Mutating a minibinder against a META domain-containing protein

The target was a META domain-containing protein from Sedimentitalea sp.

Target sequence: MHPAYFVVVALCLSNCARDETVAAYGGANRVWTLAELDGQRIDTRTTLTFPGKGQISGHGPCNAYTADMPAPYPWFETGRIARTKTACPDLATEERYFEVLSGMTQSEVSGPTLVLRNNSGQELVFIARD

Starting binder sequence: SEEEEDEREARRFLRELVRLARRRGFGNRSALFRGVDVDEMSEDELVEFLYRRYKRRYRRYMRRKRQ

The predicted pose of the binder on its target:
């Protein structure tokens, strides 16, 4: 009985290159739901994910988005945020979110909590519910 | 020198990060402090530890940004 399984070793379907971003430090494989924007509670569904090395994606209240995120942990930096063009009642809140997100410079993950912060002390607080 | 300025900037960044993590009570739960007993280290000791852990990544990142 010699099985024809020569080798089905899917060694690192993802690249074996080391991911140094916050994704590798607790960010990956979660949907981060925005709970606070600069101290204000957020009721609209706004999300952030780390879908792959050096990338972020998610949804604002109205639109899906993606951006490059090249900074190693504990730094944070976004490239240009690409987004869809749907208008909805919460568009003003969404524009505020993207404005604040684009200025974030540091990241911290503590269990189910992700905090992004900029040099001015503004914060985005996300909670993982998955 | 430019390298000395970069080092001071990185340490300033890390010090602010330590202060924020403590203010939020993230201590030993934070990925930042993995392998460290936060309650038994001073702020200066934590900053130095983090700098040694992250300085190569910081230097590499800064080189990429300057390109």
């Amino acid at each position: 009985m010699h099985p024809a399984y020569f080798v089905v070793v899917a060694l690192c379907l993802s690249n074996c290159a080391r991911d140094e971003t916050v994704a590798a430090y607790g960010g990956a494989n979660r949907v981060w739901t925005l709970a606070e924007l600069d101290g204000q509670r957020i009721d609209t569904r706004t999300t952030l994910t780390f879908p792959g090395k050096g990338q972020i994606s998610g949804h604002g209240p109205c639109n899906a988005y993606t951006a490059d995120m090249p900074a190693p942990y504990p730094w944070f930096e976004t490239g240009r945020i690409a987004r869809t063009k749907t208008a909805c009642p919460d568009l003003a809140t969404e524009e505020r979110y993207f404005e604040v997100l684009s200025g974030m410079t540091q990241s911290e993950v503590s269990g189910p909590t992700l905090v992004l912060r900029n040099n001015s002390g503004q914060e985005l607080v996300f909670i993982a519910r998955d | 020198s430019e390298e000395e300025e970069d080092e001071r900037e990185a340490r300033r960044f890390l010090r602010e990060l330590v202060r924020l993590a403590r203010r939020r009570g993230f201590g030993n739960r934070s990925a930042l402090f993995r392998g460290v007993d936060v309650d038994e280290m001073s702020e200066d000791e934590l900053v130095e530890f983090l700098y040694r852990r992250y300085k190569r990544r910081y230097r590499r990142y800064m080189r990429r940004k300057r390109q």

Every structure and every effect on binding described here came from computation, not from an experiment.

1. The binder mutant p.Leu14Phe + p.Ala31Ser scored level with the starting design, which remained the incumbent. In helix 1, Phe14 reached target Trp75, where leucine had only grazed target Pro74. In the loop, Ser31 kept alanine's contacts and added a hydrogen bond to the backbone of target Tyr25. The extra contacts brought no net benefit, and neither mutation was kept.

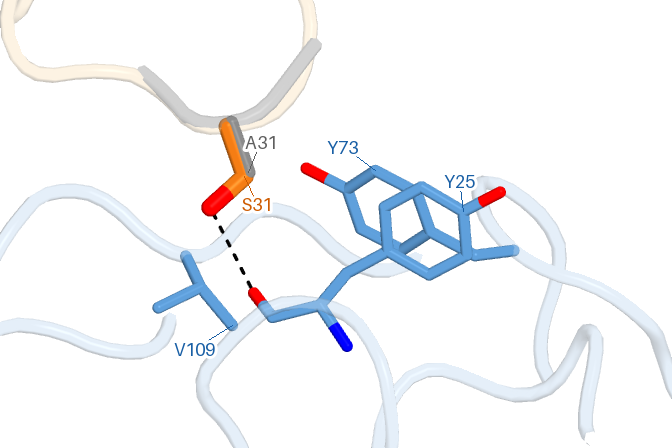
The p.Ala31Ser site, with the old side chain in gray, the new one in orange, and target Tyr25, Tyr73 and Val109 in blue. These views use one predicted model apiece and draw its polar contacts as dashes; the text counts only contacts that most of the models share.

2. The pair p.Leu17Ile + p.Arg60Tyr gave a large predicted loss. Ile17, in helix 1, still lay against target Pro74 and Gln106, but Tyr60, in helix 2, offered no steady contact to replace arginine's salt bridge with target Glu20. Binder Leu32 also lost its backbone hydrogen bond to target Tyr73. Either mutation could have been responsible.

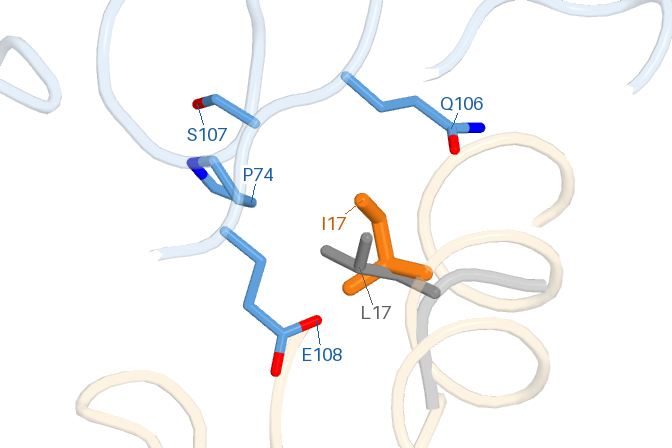
The p.Leu17Ile site beside target Pro74, Gln106, Ser107 and Glu108.

3. On its own, p.Ala31Gly scored below the incumbent. Glycine preserved the loop's backbone-to-backbone hydrogen bond with target Val109 but gave up alanine's packing against target Tyr25 and Tyr73. The methyl group probably filled useful space, and glycine may also have loosened the loop.

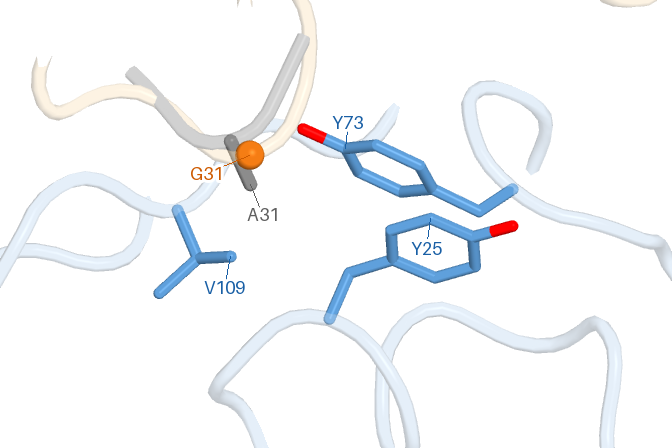
The p.Ala31Gly site with target Tyr25, Tyr73 and Val109.

4. With p.Phe26Trp + p.Tyr61Arg, the design was predicted to bind far worse. In the incumbent, loop residue Phe26 covered target Glu108, Ser110, Thr113 and Val115, while Tyr61 in helix 2 rested on target Ala71 and Pro72 and hydrogen-bonded to target Glu77. The mutant could not be placed reliably on the target, leaving no new contacts to interpret.

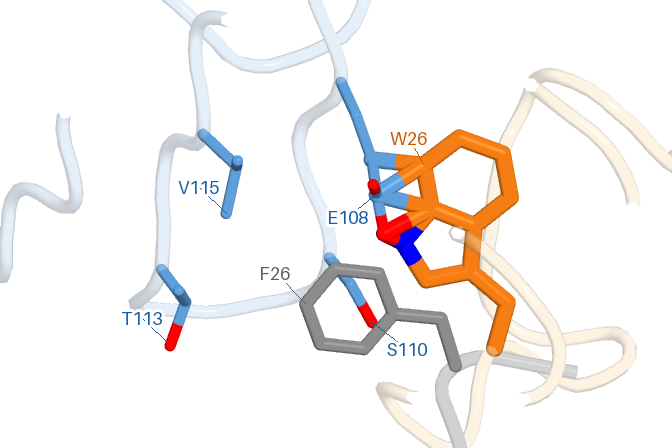
The p.Phe26Trp site near target Glu108, Ser110, Thr113 and Val115.

5. Combining p.Ser30Asp + p.Arg57Gln was expected to hurt. In the loop, Asp30 lost serine's hydrogen bond to target Glu108 and merely brushed target Ser110. In helix 2, Gln57 stayed against target Glu20 and Pro72 but lacked arginine's hydrogen bond to target Tyr25. Repulsion between Asp30 and the target's glutamate at position 108 was a plausible cause, though not an isolated one.

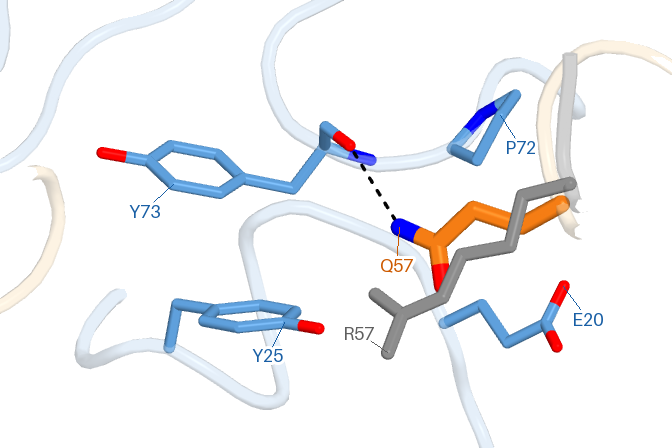
The p.Arg57Gln site among target Glu20, Tyr25, Pro72 and Tyr73.

6. The loop mutant p.Arg29Leu + p.Ser30Val scored far below the incumbent. Arg29 had only skimmed the target, whereas Ser30 had made a hydrogen bond to target Glu108 that a valine side chain cannot supply. No dependable bound structure emerged, so that explanation remained a guess.

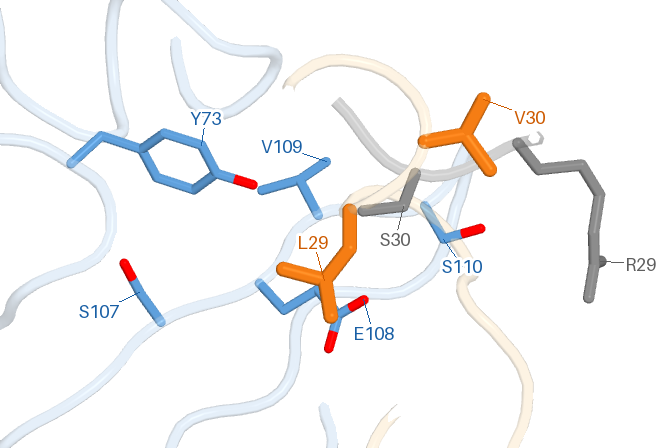
The p.Arg29Leu + p.Ser30Val mutant overlaid on the earlier design's pose, near target Tyr73, Glu108, Val109 and Ser110.

7. A predicted loss followed from p.Ala21Tyr. This helix 1 alanine had scarcely reached target Glu108, and tyrosine packed against it. However, binder Glu16 lost its salt bridge to target Arg117, and binder Phe26 lost contact with target Thr113, suggesting that the bulky ring disturbed the surrounding fit.

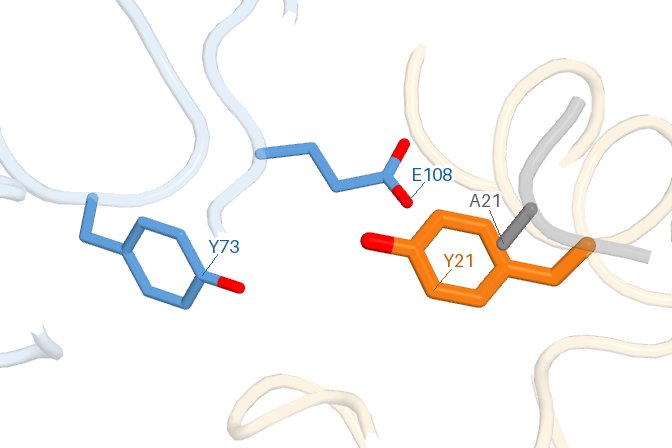
The p.Ala21Tyr site with target Tyr73 and Glu108.

8. The helix 2 pair p.Tyr54Phe + p.Arg57Gln produced a large predicted gain and became the incumbent. Phe54 kept tyrosine's contacts with target Tyr73, Pro74 and Trp75 and added target Tyr25. Gln57 again retained its packing without the hydrogen bond. Removing a hydroxyl may have suited this ring-rich patch, but neither mutation was tested alone, and Tyr54 had reached the same extra residue in mutant 5. Since both mutants carried Gln57, that earlier loss now pointed more toward Asp30.

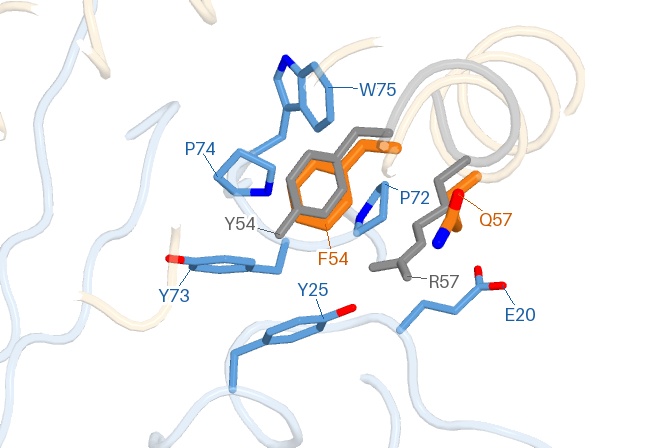
The p.Tyr54Phe + p.Arg57Gln sites with target Glu20, Tyr25, Pro72, Tyr73, Pro74 and Trp75.

9. Against the new incumbent, p.Ala31Pro was predicted to bind worse. Proline packed against target Tyr25 and Val109, but the loop's backbone hydrogen bond to the latter disappeared, as did the one from binder Leu32 to target Tyr73. Proline's constrained backbone and missing amide hydrogen were likely reasons.

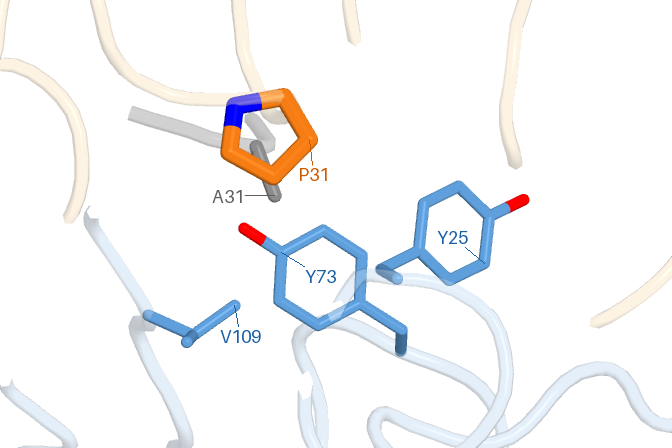
The p.Ala31Pro site beside target Tyr25, Tyr73 and Val109.

10. The loop mutation p.Leu32Tyr was expected to hurt considerably. Tyrosine maintained leucine's packing against target Tyr73 and Pro74 and gained a hydrogen bond to target Glu108, yet lost the backbone hydrogen bond to target Tyr73. Accommodating the larger side chain may have pulled the loop backbone out of position.

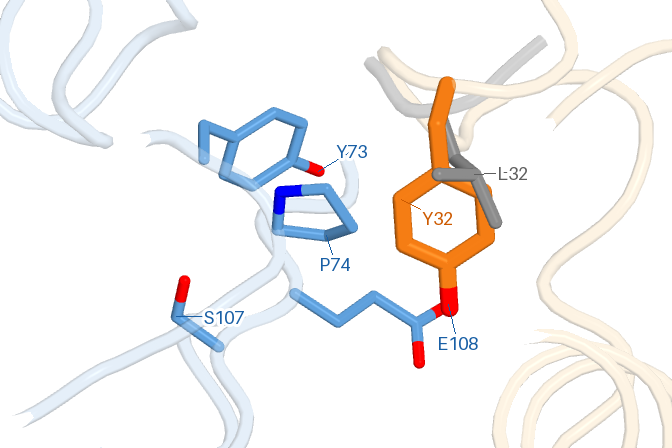
The p.Leu32Tyr site among target Tyr73, Pro74, Ser107 and Glu108.

11. For p.Leu17Tyr + p.Ala31Pro, the predicted loss was large. Tyr17 extended leucine's contacts to target Ser107 and Glu108, hydrogen-bonding to the serine's backbone. The loop, however, lacked the same backbone bonds as in mutant 9. As proline alone had cost less, the tyrosine probably added a penalty despite its extra contacts.

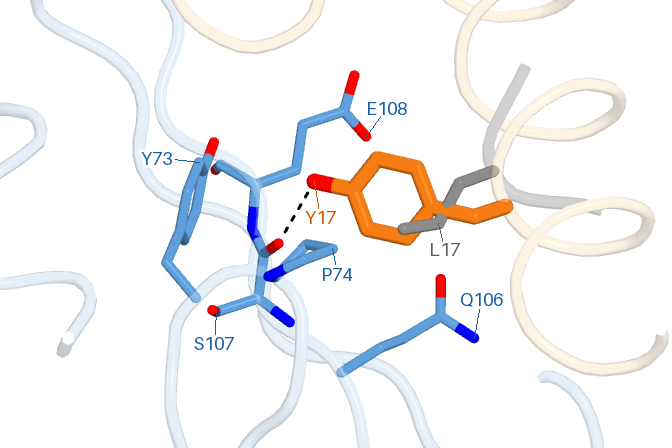
The p.Leu17Tyr site near target Pro74, Gln106, Ser107 and Glu108.

12. The single mutation p.Tyr61Trp scored above the incumbent and was carried forward. In helix 2, tryptophan stayed against target Ala71, Pro72 and Glu77 and reached target Trp75, while giving up contact with target Pro70 and the hydrogen bond to target Glu77. Binder Lys65 gained a salt bridge to that glutamate. The broader ring probably covered this target loop better.

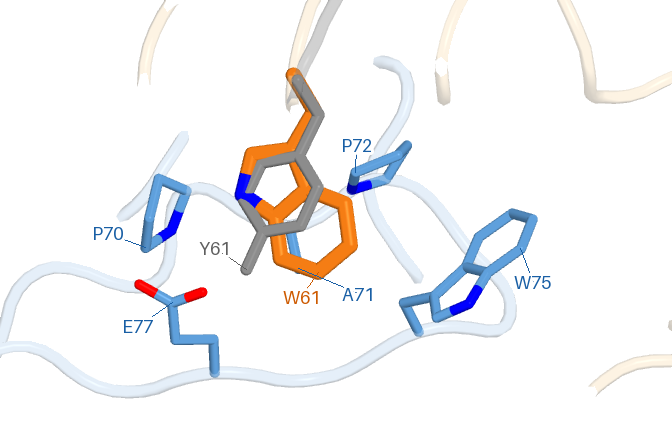
The p.Tyr61Trp site with target Pro70, Ala71, Pro72, Trp75 and Glu77.

13. The mutant p.Phe13Glu + p.Ser30Lys was predicted to bind far worse. In helix 1, Glu13 made hydrogen bonds with target Trp75 and Gln106 but shed phenylalanine's contacts with target Pro74 and Thr105. Lys30 found no stable partner, despite a charge complementary to target Glu108, and binder Ala31 lost its hold on target Tyr25 and Val109. The loop's weakened grip may have explained much of the loss.

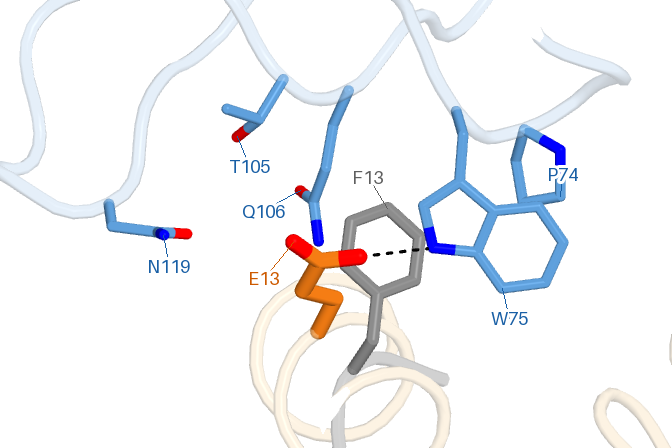
The p.Phe13Glu site beside target Pro74, Trp75, Thr105 and Gln106.

14. Together, p.Phe13Asp + p.Met62Lys were expected to help, and both entered the incumbent. Asp13 traded packing against target Pro74 and Thr105 for hydrogen bonds to target Trp75, Gln106 and Asn119, all of which carry donors suited to a carboxylate. Position 62, in helix 2, had no lasting target contact before or after. Aspartate was thus the likelier contributor, although the two were never separated.

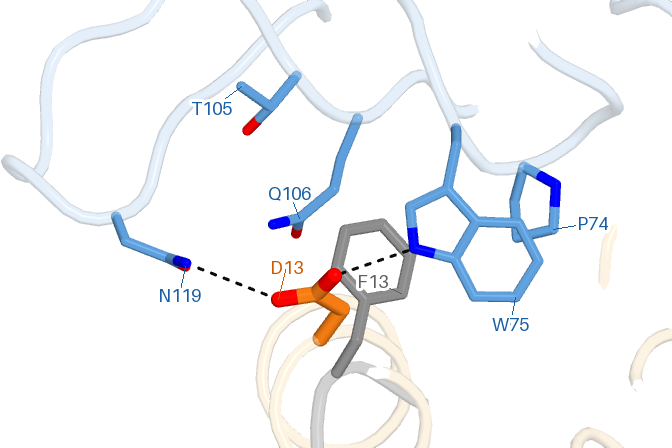
The p.Phe13Asp site near target Trp75, Gln106 and Asn119.

15. The result of p.Leu17Ile + p.Tyr58Phe was a predicted loss. Ile17 still touched target Pro74 and Gln106, and Phe58 in helix 2 still touched target Trp75, so their own contacts did not explain it. Binder Asp13, however, lost its hydrogen bonds to target Gln106 and Asn119. Isoleucine's branching, one helical turn away, may have shifted it.

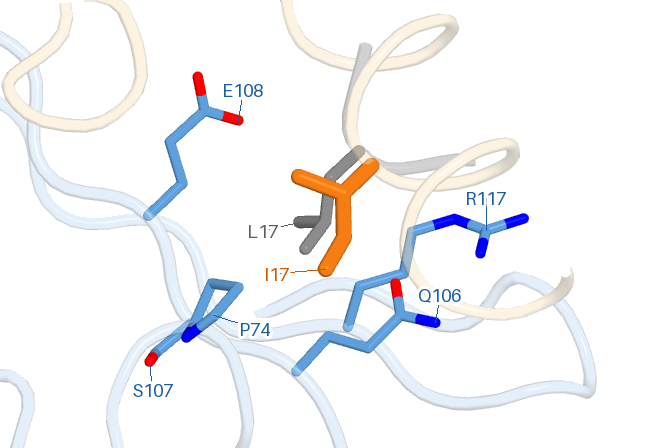
The p.Leu17Ile site with target Pro74, Gln106 and Arg117.

16. The combination p.Glu16Gln + p.Ser30Asn scored far below the incumbent. In helix 1, Gln16 left target Arg117 and hydrogen-bonded to target Gln106, while binder Asp13 lost its bond to target Asn119. Asn30 preserved the loop's hydrogen bond to target Glu108 and added contact with target Ser110. Removing a negative charge beside the target's arginine may have mattered, but the asparagine could also have contributed.

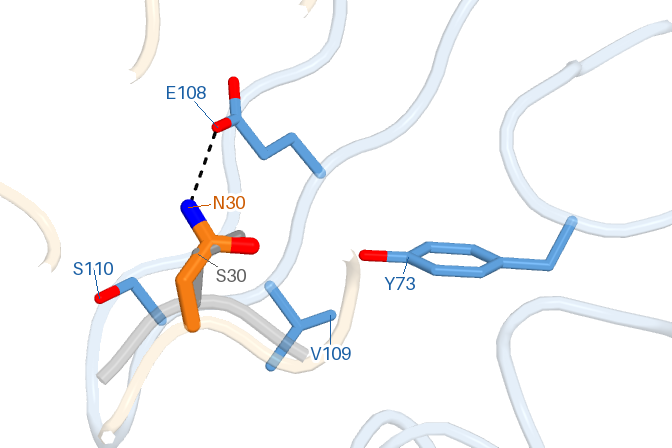
The p.Ser30Asn site among target Tyr73, Glu108, Val109 and Ser110.

The best design overall was mutant 14, carrying p.Phe13Asp + p.Tyr54Phe + p.Arg57Gln + p.Tyr61Trp + p.Met62Lys. It was predicted to bind far better than the starting design, with a confidently modelled interface.

Final binder sequence: SEEEEDEREARRDLRELVRLARRRGFGNRSALFRGVDVDEMSEDELVEFLYRRFKRQYRRWKRRKRQ

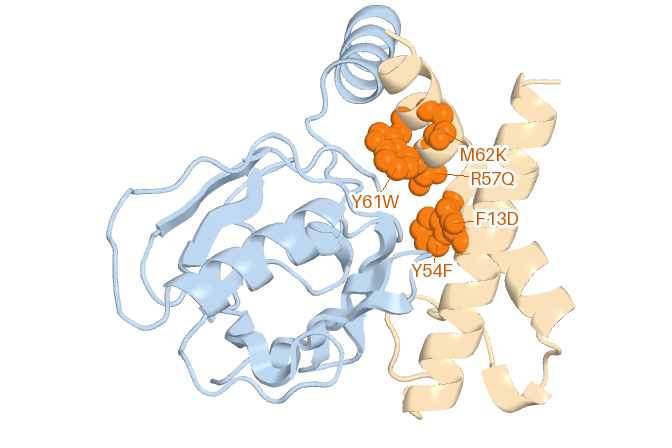
The whole final complex, with the target in pale blue, the binder in pale orange, and side chains that differ from the start as orange spheres.

Against the target's loop from Ala71 to Trp75, the predictions favored aromatic side chains on binder helix 2: phenylalanine at 54, adopted alongside Gln57, and tryptophan at 61. Binder Tyr58 stayed against target Trp75, and binder Arg60 paired with target Glu20. On helix 1, the favored design placed a short hydrogen-bond acceptor, aspartate, at 13, kept glutamate at 16 facing target Arg117, and retained leucine at 17 and a small residue at 21.

In the binder's loop, the predictions favored the original residues: Phe26 across the target's strands, Ser30 bonded to target Glu108, and Ala31 and Leu32 making backbone hydrogen bonds to target Val109 and Tyr73. Serine at 31 appeared tolerable, whereas every replacement at 30 scored lower, though always with a second mutation present. The predictions argued against glycine or proline at 31, against tyrosine at 17, 21 or 32, and against adding side-chain contacts at the expense of the loop's backbone hydrogen bonds.